# Minibinder design against a VapC family toxin

The target is a bacterial VapC family toxin from a type II toxin-antitoxin system.

Target sequence: MIFLDTNVLIYASDLESPFHRWSVETIVRHVAGDGAMINPVVLAEICLGDARPEVAADTIRSWGIEIVDLPVACTESCARAYNAFRAARKKTKGPAAPAMPLPDFFIGAHAEVLRIPVATADLGRYRGYFPNLKLLAPSNA

Starting minibinder sequence: SKELFEKFMSQFNEKEKEIIEEVVEKVKEKLEEDDDDDDDDDDELIDIIYDAVEEYYKKHGLNNLTLLMSAVLQQFLFQLENR

Predicted starting complex, target first:
């Protein structure tokens, strides 16, 4: 089972992206094998950029991708990762952290609770806040 | 399983199923031409399928490259298991 980050779905639909081929092959390999999934947070991000948000879930499911609801257990992992992010920004005197966790904290927390890897073209989203999370990325990321 | 495969394939119309079968046969031909007994990893198979699907995607104007590629791979693997 692989957890797909939002950027993998976006690049699979973007023929001009340098990550297009990798994104398509990653989705297809796992759909045909051990499975591929997203959650409602990924789906919401796709809907924000989609011309037809009302059919986005059905389109994603038609690709063989499973849409899995967030378990309550994600809240503890998300809070830990967000608190680590806040502490790191305070230490460097960066801008104040947002009042709410960013979407990638819910994605990372969900994959961490299920103990499955995340496929992403942007390792930096997860590496600093989910140190035990296995990441699958293209070589040019 | 056969039930999951048939459910997945039921989303395609007859014309789309014909295209998927044509691409599967082209993939089989390419694998026979290579006569590559020392390379059996999934990356080579995936690359062959991607190139064949991309050719048909451009020719037939199918809506989604990822969906066509997934259909071709799943049908190819199903045929290998049930030959």
């Amino acid at each position: 089972m692989i957890f797909l980050d939002t950027n993998v779905l976006i690049y699979a639909s973007d023929l001009e992206s340098p990550f297009h081929r990798w994104s398509v092959e990653t989705i297809v390999r796992h759909v045909a094998g051990d499975g591929a999934m997203i959650n409602p947070v990924v789906l919401a991000e796709i809907c924000l950029g989609d011309a037809r948000p009302e059919v986005a879930a059905d389109t994603i499911r038609s690709w063989g991708i499973e849409i899995v609801d967030l378990p309550v257990a994600c809240t503890e992992s998300c809070a830990r990762a967000y608190n680590a992010f806040r502490a790191a920004r305070k230490k460097t005197k960066g801008p104040a952290a947002p009042a709410m966790p960013l979407p990638d904290f819910f994605i990372g927390a969900h994959a961490e609770v299920l103990r499955i890897p995340v496929a992403t073209a942007d390792l930096g989203r997860y590496r600093g806040y989910f140190p035990n999370l296995k990441l699958l990325a293209p070589s040019n990321a | 399983s056969k039930e999951l495969f048939e459910k997945f394939m039921s989303q395609f119309n007859e014309k789309e199923k014909e295209i998927i079968e044509e691409v599967v046969e082209k993939v089989k031909e390419k694998l026979e031409e290579d006569d590559d007994d020392d390379d059996d990893d999934d990356d080579e198979l995936i690359d062959i399928i991607y190139d064949a699907v991309e050719e048909y995607y451009k020719k037939h104007g199918l809506n989604n490259l990822t969906l066509l590629m997934s259909a071709v791979l799943q049908q190819f693997l199903f045929q290998l298991e049930n030959r």

Every structure and every effect on binding described here is a computational prediction, not a measurement.

## 1. N64→A

What does N64→A do in a binder loop? The starting design, our first reference, has no reliable placement on the target, so N64 has no assignable partners.

The replacement is predicted to weaken binding and is not kept. This variant is no more reliably placed, so contacts cannot explain the result.

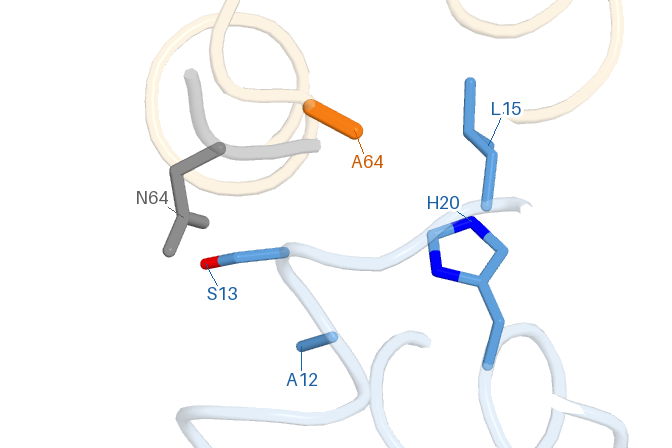
N64→A near target A12, L15 and H20, with the old binder laid onto the new pose, the old side chain gray, the new one orange and target residues blue. Here and below, any dashes link polar atoms that lie close in one sampled model; the description keeps to bonds found in a majority of the models.

## 2. I46→S/N64→I

What if I46→S/N64→I makes the binder's third helix more polar and the loop more hydrophobic? Neither original residue has established contacts.

This variant is expected to be a weaker binder and is set aside. Its position remains uncertain, and the two effects cannot be separated.

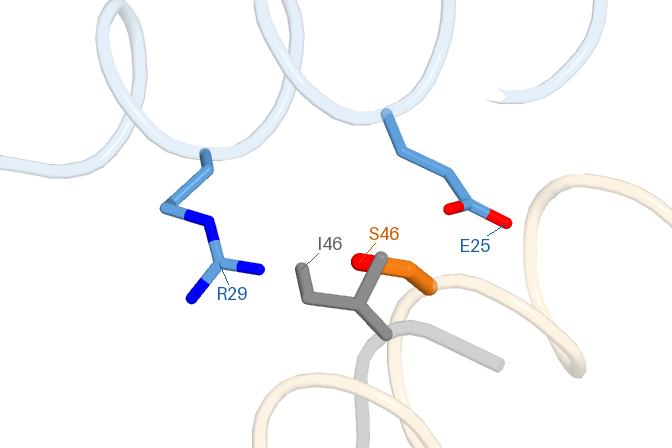
I46→S beside target E25 and R29.

## 3. Y50→H

How does Y50→H fare in the third helix, where the tyrosine's partners are still undefined?

It is expected to reduce affinity, so the starting design remains the reference. Histidine's ring is smaller and more polar, but without a dependable pose no lost contact can be identified.

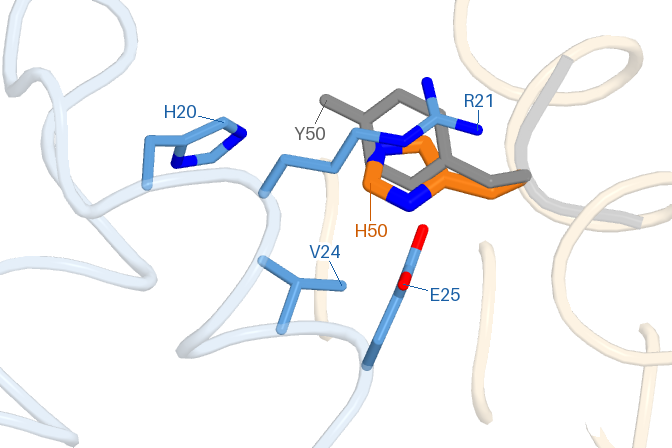
Y50→H beside target H20, R21, V24 and E25.

## 4. D47→S/T66→V

What follows from D47→S/T66→V, which removes a charge from the third helix and a hydroxyl from the fourth? Neither old residue has known partners.

The pair is predicted to strengthen binding and becomes the reference. A well-defined complex emerges: binder S47 hydrogen-bonds to target R21, including through the backbone, while binder V66 rests against target V24 and W63. Valine probably suits this hydrophobic patch better than threonine, and serine may avoid repulsion from target E25. Either replacement could be responsible.

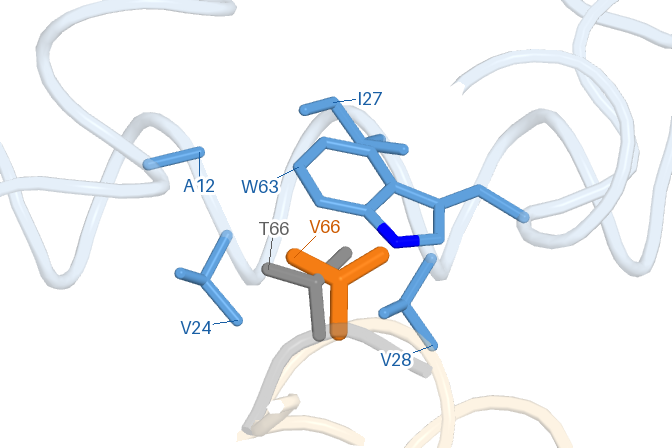
T66→V among target A12, V24, I27, V28 and W63.

## 5. Y57→F/N64→V

What happens when Y57→F/N64→V removes two polar groups? Binder Y57, in the third helix, lies against target L15, while binder N64 touches and hydrogen-bonds to target W63.

The variant is predicted to impair binding and is dropped. The complex is no longer well defined. Valine's side chain cannot hydrogen-bond, a plausible cost that fits the earlier alanine and isoleucine variants, although Y57→F may contribute.

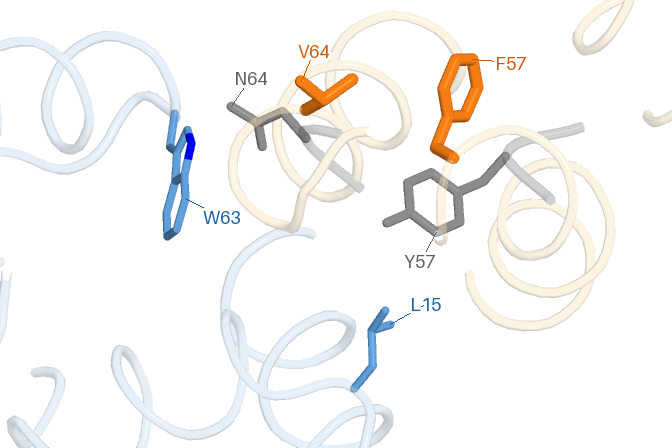
Y57→F/N64→V near target L15 and W63.

## 6. Y50→H/L65→R

How does the interface respond to Y50→H/L65→R? Binder Y50 spans target H20, R21, V24 and E25, and binder L65, at the start of the fourth helix, also meets V24.

The combination is expected to reduce affinity sharply and is discarded. No reliable pose survives. Y50→H was already unfavorable alone, and arginine may add a penalty by bringing charge to the hydrophobic surface around target V24.

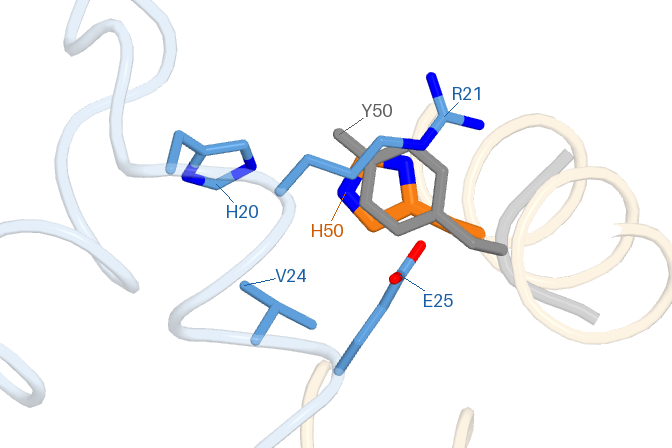
Y50→H next to target H20, R21, V24 and E25.

## 7. Q74→N

Does Q74→N matter? It shortens a fourth-helix side chain that has no consistent contact with the target.

Predicted binding is essentially unchanged, and the reference keeps glutamine. Binder N74 also finds no lasting partner, suggesting that this position contributes little.

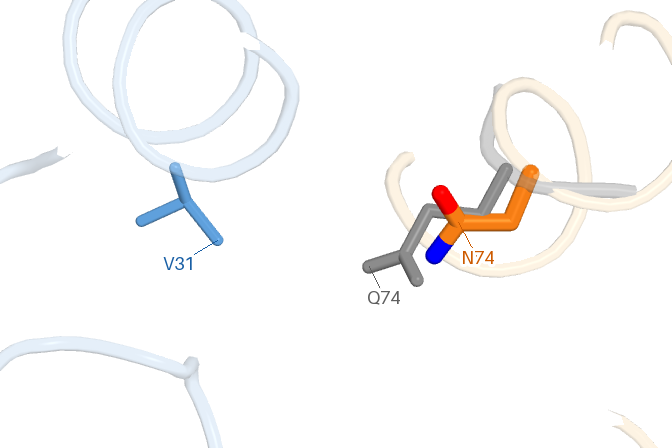
Q74→N with target V31.

## 8. Y50→E

What does Y50→E do, putting an acid where the binder's ring covers target H20, R21, V24 and E25?

It is predicted to weaken binding greatly, so tyrosine stays. The binder loses its defined placement. Glutamate could in principle pair with target R21, but it probably cannot replace the ring's broad packing surface, and it may repel target E25.

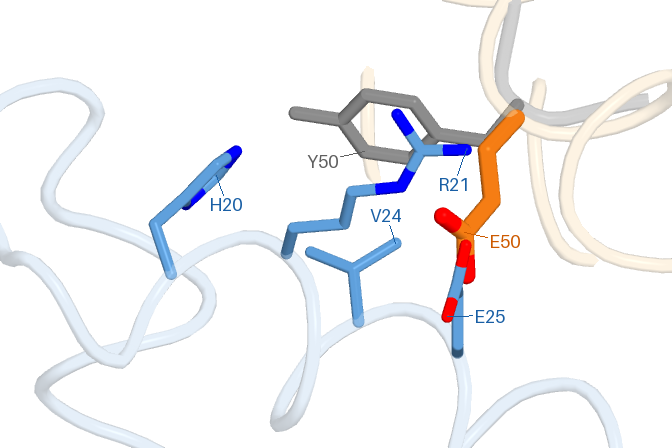
Y50→E near target H20, R21, V24 and E25, with the variant laid onto the earlier design's pose.

## 9. Y50→I/L73→V

What about two branched hydrophobic residues, Y50→I/L73→V? Binder Y50 covers the target helix from H20 to E25, while binder L73, in the fourth helix, touches target A32.

This variant is expected to be a much weaker binder and is not retained. Its pose is uncertain. Hydrophobicity alone may be insufficient at position 50, though the shorter side chain at 73 could share the blame.

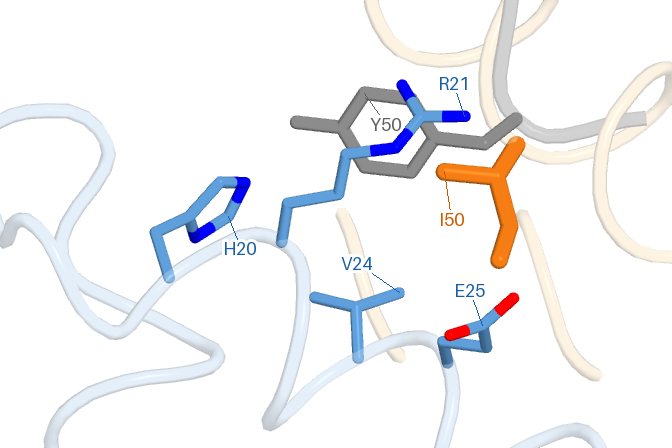
Y50→I against target H20, R21, V24 and E25.

## 10. K7→F

What comes of K7→F in the first helix, where the lysine makes no persistent target contact?

This single replacement is expected to enhance affinity greatly, and the variant becomes the reference. Binder F7 lies against target S62 and G64, at the end of a helix. Its neighbors engage too: binder F8 meets target V31 and W63, and binder Q11 hydrogen-bonds to the backbone of target S62. Binder L73 loses contact with target A32. A flat ring probably settles against this small-residue surface better than flexible lysine, helping seat the first helix.

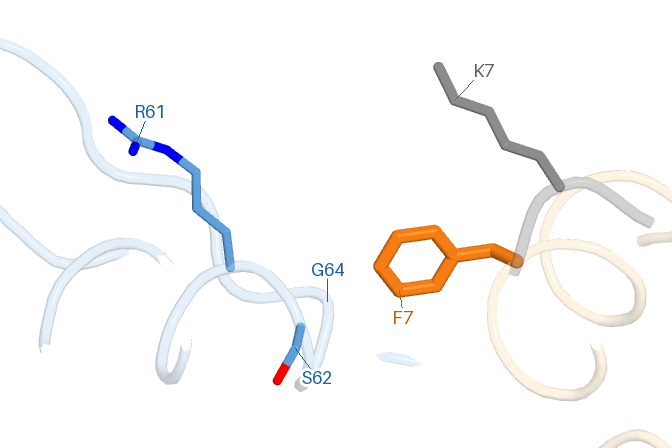
K7→F near target R61, S62 and G64.

## 11. I46→R/N64→V

How does I46→R/N64→V play out? Binder I46 nestles against target E25 and R29, and binder N64 hydrogen-bonds to target W63.

The variant is predicted to impair binding severely, and the reference stands. The pose becomes unreliable. Arginine might pair with target E25 but would also face the positive R29, while valine again gives up the loop's hydrogen bond. Both may hurt.

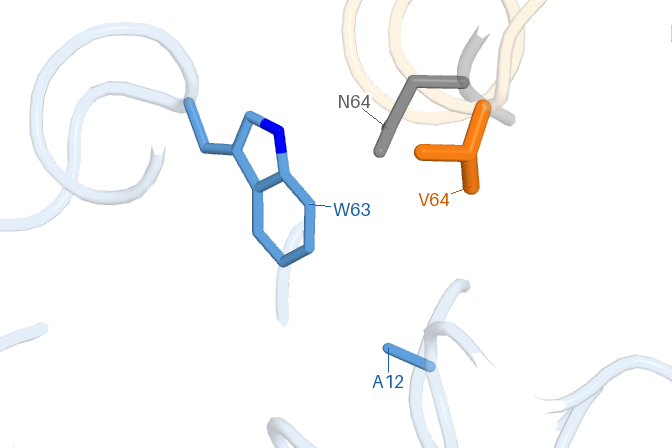
N64→V near target A12 and W63, with the variant laid onto the earlier design's pose.

## 12. F8→L/S47→D

What is the effect of F8→L/S47→D, which restores the original aspartate? Binder F8 contacts target V31 and W63, and binder S47 hydrogen-bonds to target R21.

A much weaker binder is expected, so neither replacement is kept. Binder L8 only grazes target S62. Binder D47 forms a salt bridge with target R21 but sits close to the like-charged E25.

Elsewhere, binder L4 and L73 gain contacts with target V31 and A32, respectively, while binder F7, Y50 and M69 each lose a partner. Lost aromatic packing, charge repulsion or both may outweigh the salt bridge.

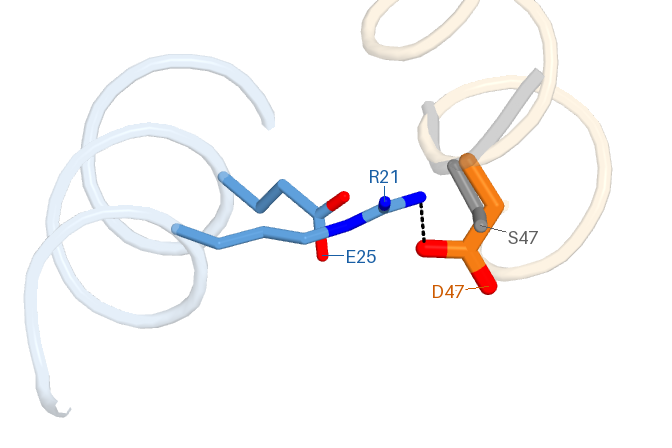
S47→D with target R21 and E25.

## 13. S47→D/Y50→L

What if aspartate comes with leucine instead, in S47→D/Y50→L? Binder S47 hydrogen-bonds to target R21, and binder Y50 now covers target H20, R21 and V24.

The pair is predicted to weaken binding substantially and is dropped. No dependable pose remains. Both replacements fit earlier patterns, with an acid near target E25 and the tyrosine ring gone, but their shares are unknown.

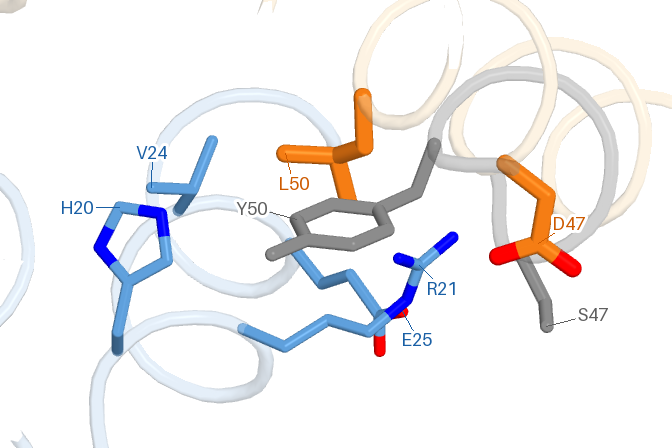
S47→D/Y50→L near target H20, R21, V24 and E25.

## 14. L65→P/M69→V

What does L65→P/M69→V do to the fourth helix? Binder L65 now only brushes target L15, H20 and V24, while binder M69 rests on target V24 and V28.

The variant is predicted to improve binding and takes over as the reference. Binder P65 sits against target V24, V69 keeps methionine's partners, and binder I46 additionally reaches target V28. Proline is often well tolerated at the start of a helix, and compact side chains may allow a closer fit. Neither replacement is tested alone.

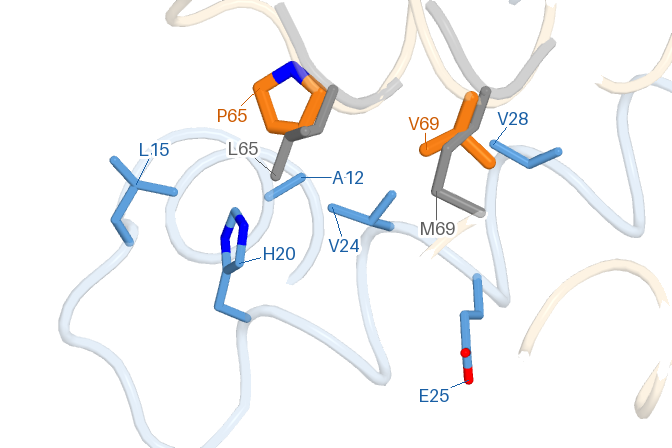
L65→P/M69→V near target L15, H20, V24 and V28.

## 15. D42→E

Does lengthening a third-helix acid with D42→E make a difference? Binder D42 has no regular target partner.

Expected affinity stays about the same, and the reference keeps aspartate. Binder E42 just skims target A32, a touch probably too light to matter.

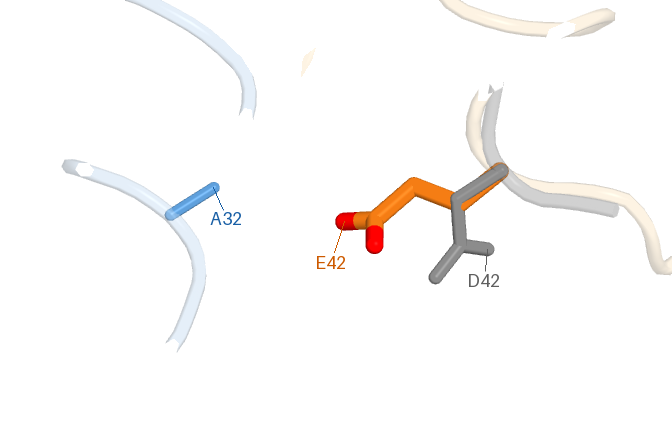
D42→E near target A32.

## 16. E22→K/E29→K

What happens when E22→K/E29→K reverses two charges in the binder's second helix? Neither glutamate consistently contacts the target.

Binding is predicted to be about as strong as before, and the reference is retained. The lysines also stay clear of the target, which probably explains the tolerance.

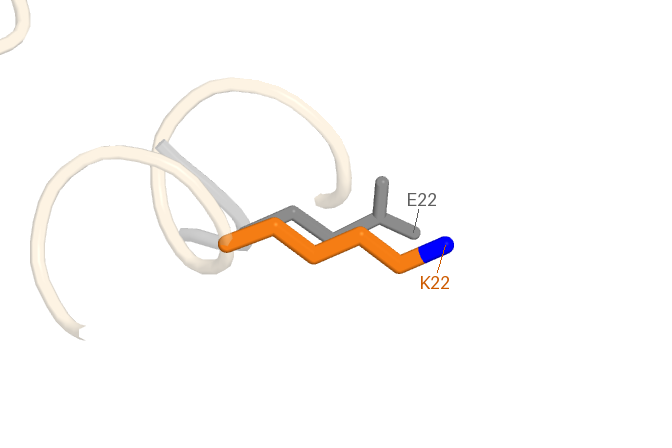
E22→K, with no target residue close enough to be drawn.

## 17. F7→H

How does F7→H compare, placing a polar ring where phenylalanine lies against target S62 and G64?

No appreciable change in affinity is expected, so F7 remains. Binder H7 still touches target S62 and hydrogen-bonds to the backbone of target R61 and S62. It no longer meets target G64, and binder L4 slips off target A32. The new bonds may offset the lost packing.

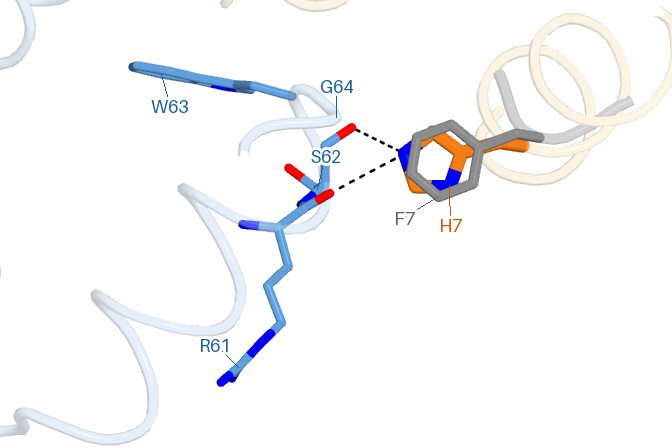
F7→H beside target R61, S62, W63 and G64.

## 18. L4→S/I46→Y

What results from shrinking one side chain and enlarging another with L4→S/I46→Y? Binder L4, in the first helix, touches target A32, and binder I46 contacts target E25, V28 and R29.

The variant is expected to reduce affinity markedly and is not adopted. Binder S4 has no stable partner, Y46 keeps target E25 and R29 but misses V28, and binder D43 no longer rests against target R29. Lost hydrophobic contact at either position could explain the decline.

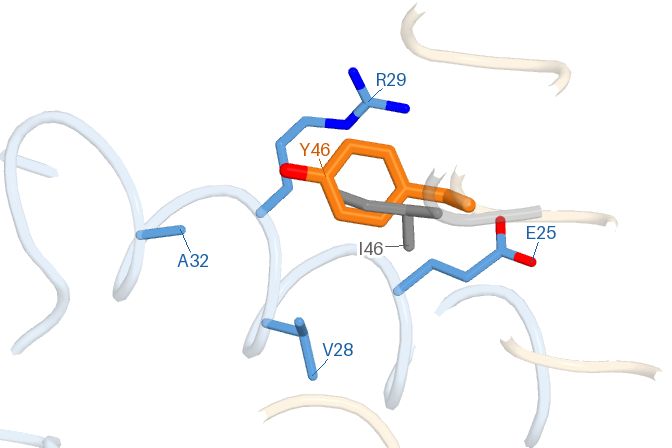
I46→Y near target E25, V28, R29 and A32.

## 19. S70→D

What does S70→D do in the fourth helix, where serine makes only glancing contact with target V28?

It is predicted to impair binding considerably, and serine stays. Binder D70 presses against target V28, while binder L4, F7 and P65 lose contact with target A32, G64 and V24, respectively. A larger, charged group on this hydrophobic surface probably costs desolvation energy and disturbs the fit.

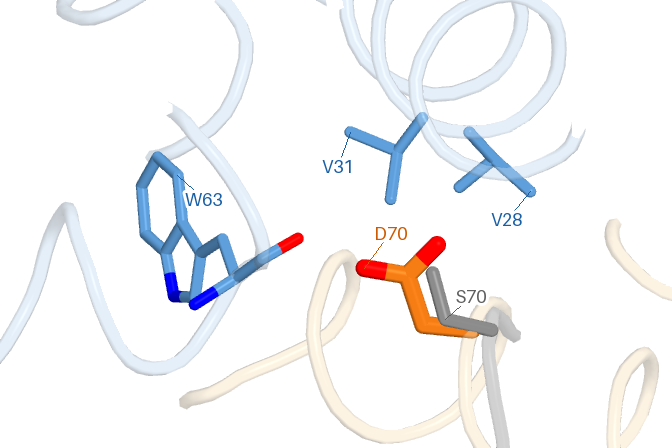
S70→D near target V28, V31 and W63.

## What this target wants from a binder

The best design is variant 14, carrying K7→F/D47→S/L65→P/T66→V/M69→V. It has a confidently modelled interface and is expected to be a much stronger binder than the starting design.

Final sequence: SKELFEFFMSQFNEKEKEIIEEVVEKVKEKLEEDDDDDDDDDDELISIIYDAVEEYYKKHGLNNPVLLVSAVLQQFLFQLENR

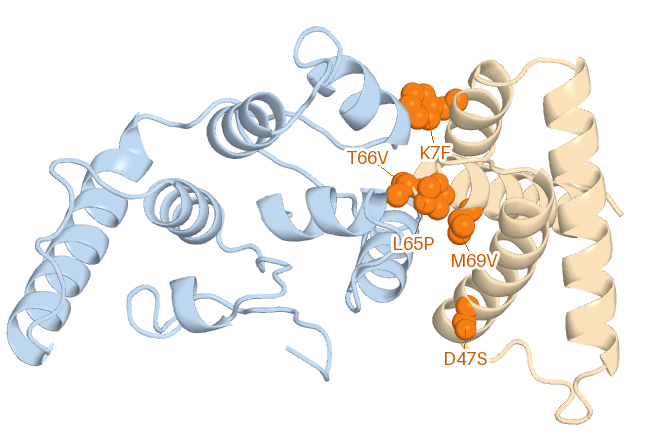
The final complex, with the target pale blue, the binder pale orange and side chains that differ from the start as orange spheres.

The predictions favor compact, nonpolar side chains over the target's hydrophobic patch of V24, I27, V28 and W63. Binder P65, V66 and V69 supply them, although each arrived in a paired change. Small, neutral S70 suits the spot beside target V28.

Rings are favored around this center. Binder Y50 covers target R21 and V24, and every variant lacking it is predicted to bind more weakly. Position 7 accepts phenylalanine or histidine against target S62. Binder F8 on target V31 and W63, L4 on A32, Y57 on L15 and I46 on E25, V28 and R29 also look worth keeping, on the weaker evidence of paired replacements.

Polar contacts complete the modelled interface. Binder N64 hydrogen-bonds to target W63, Q11 to the backbone of target S62, and S47 to target R21. Binder D43 and D51 form salt bridges with target R29 and R21, respectively, though neither is tested.

The predictions argue against replacing binder Y50, putting a nonpolar residue at 64 or adding an acid at 70. Less directly, they disfavor aspartate at 47 and arginine at 46 or 65. The replacements tried at binder positions 22, 29, 42 and 74 make little predicted difference.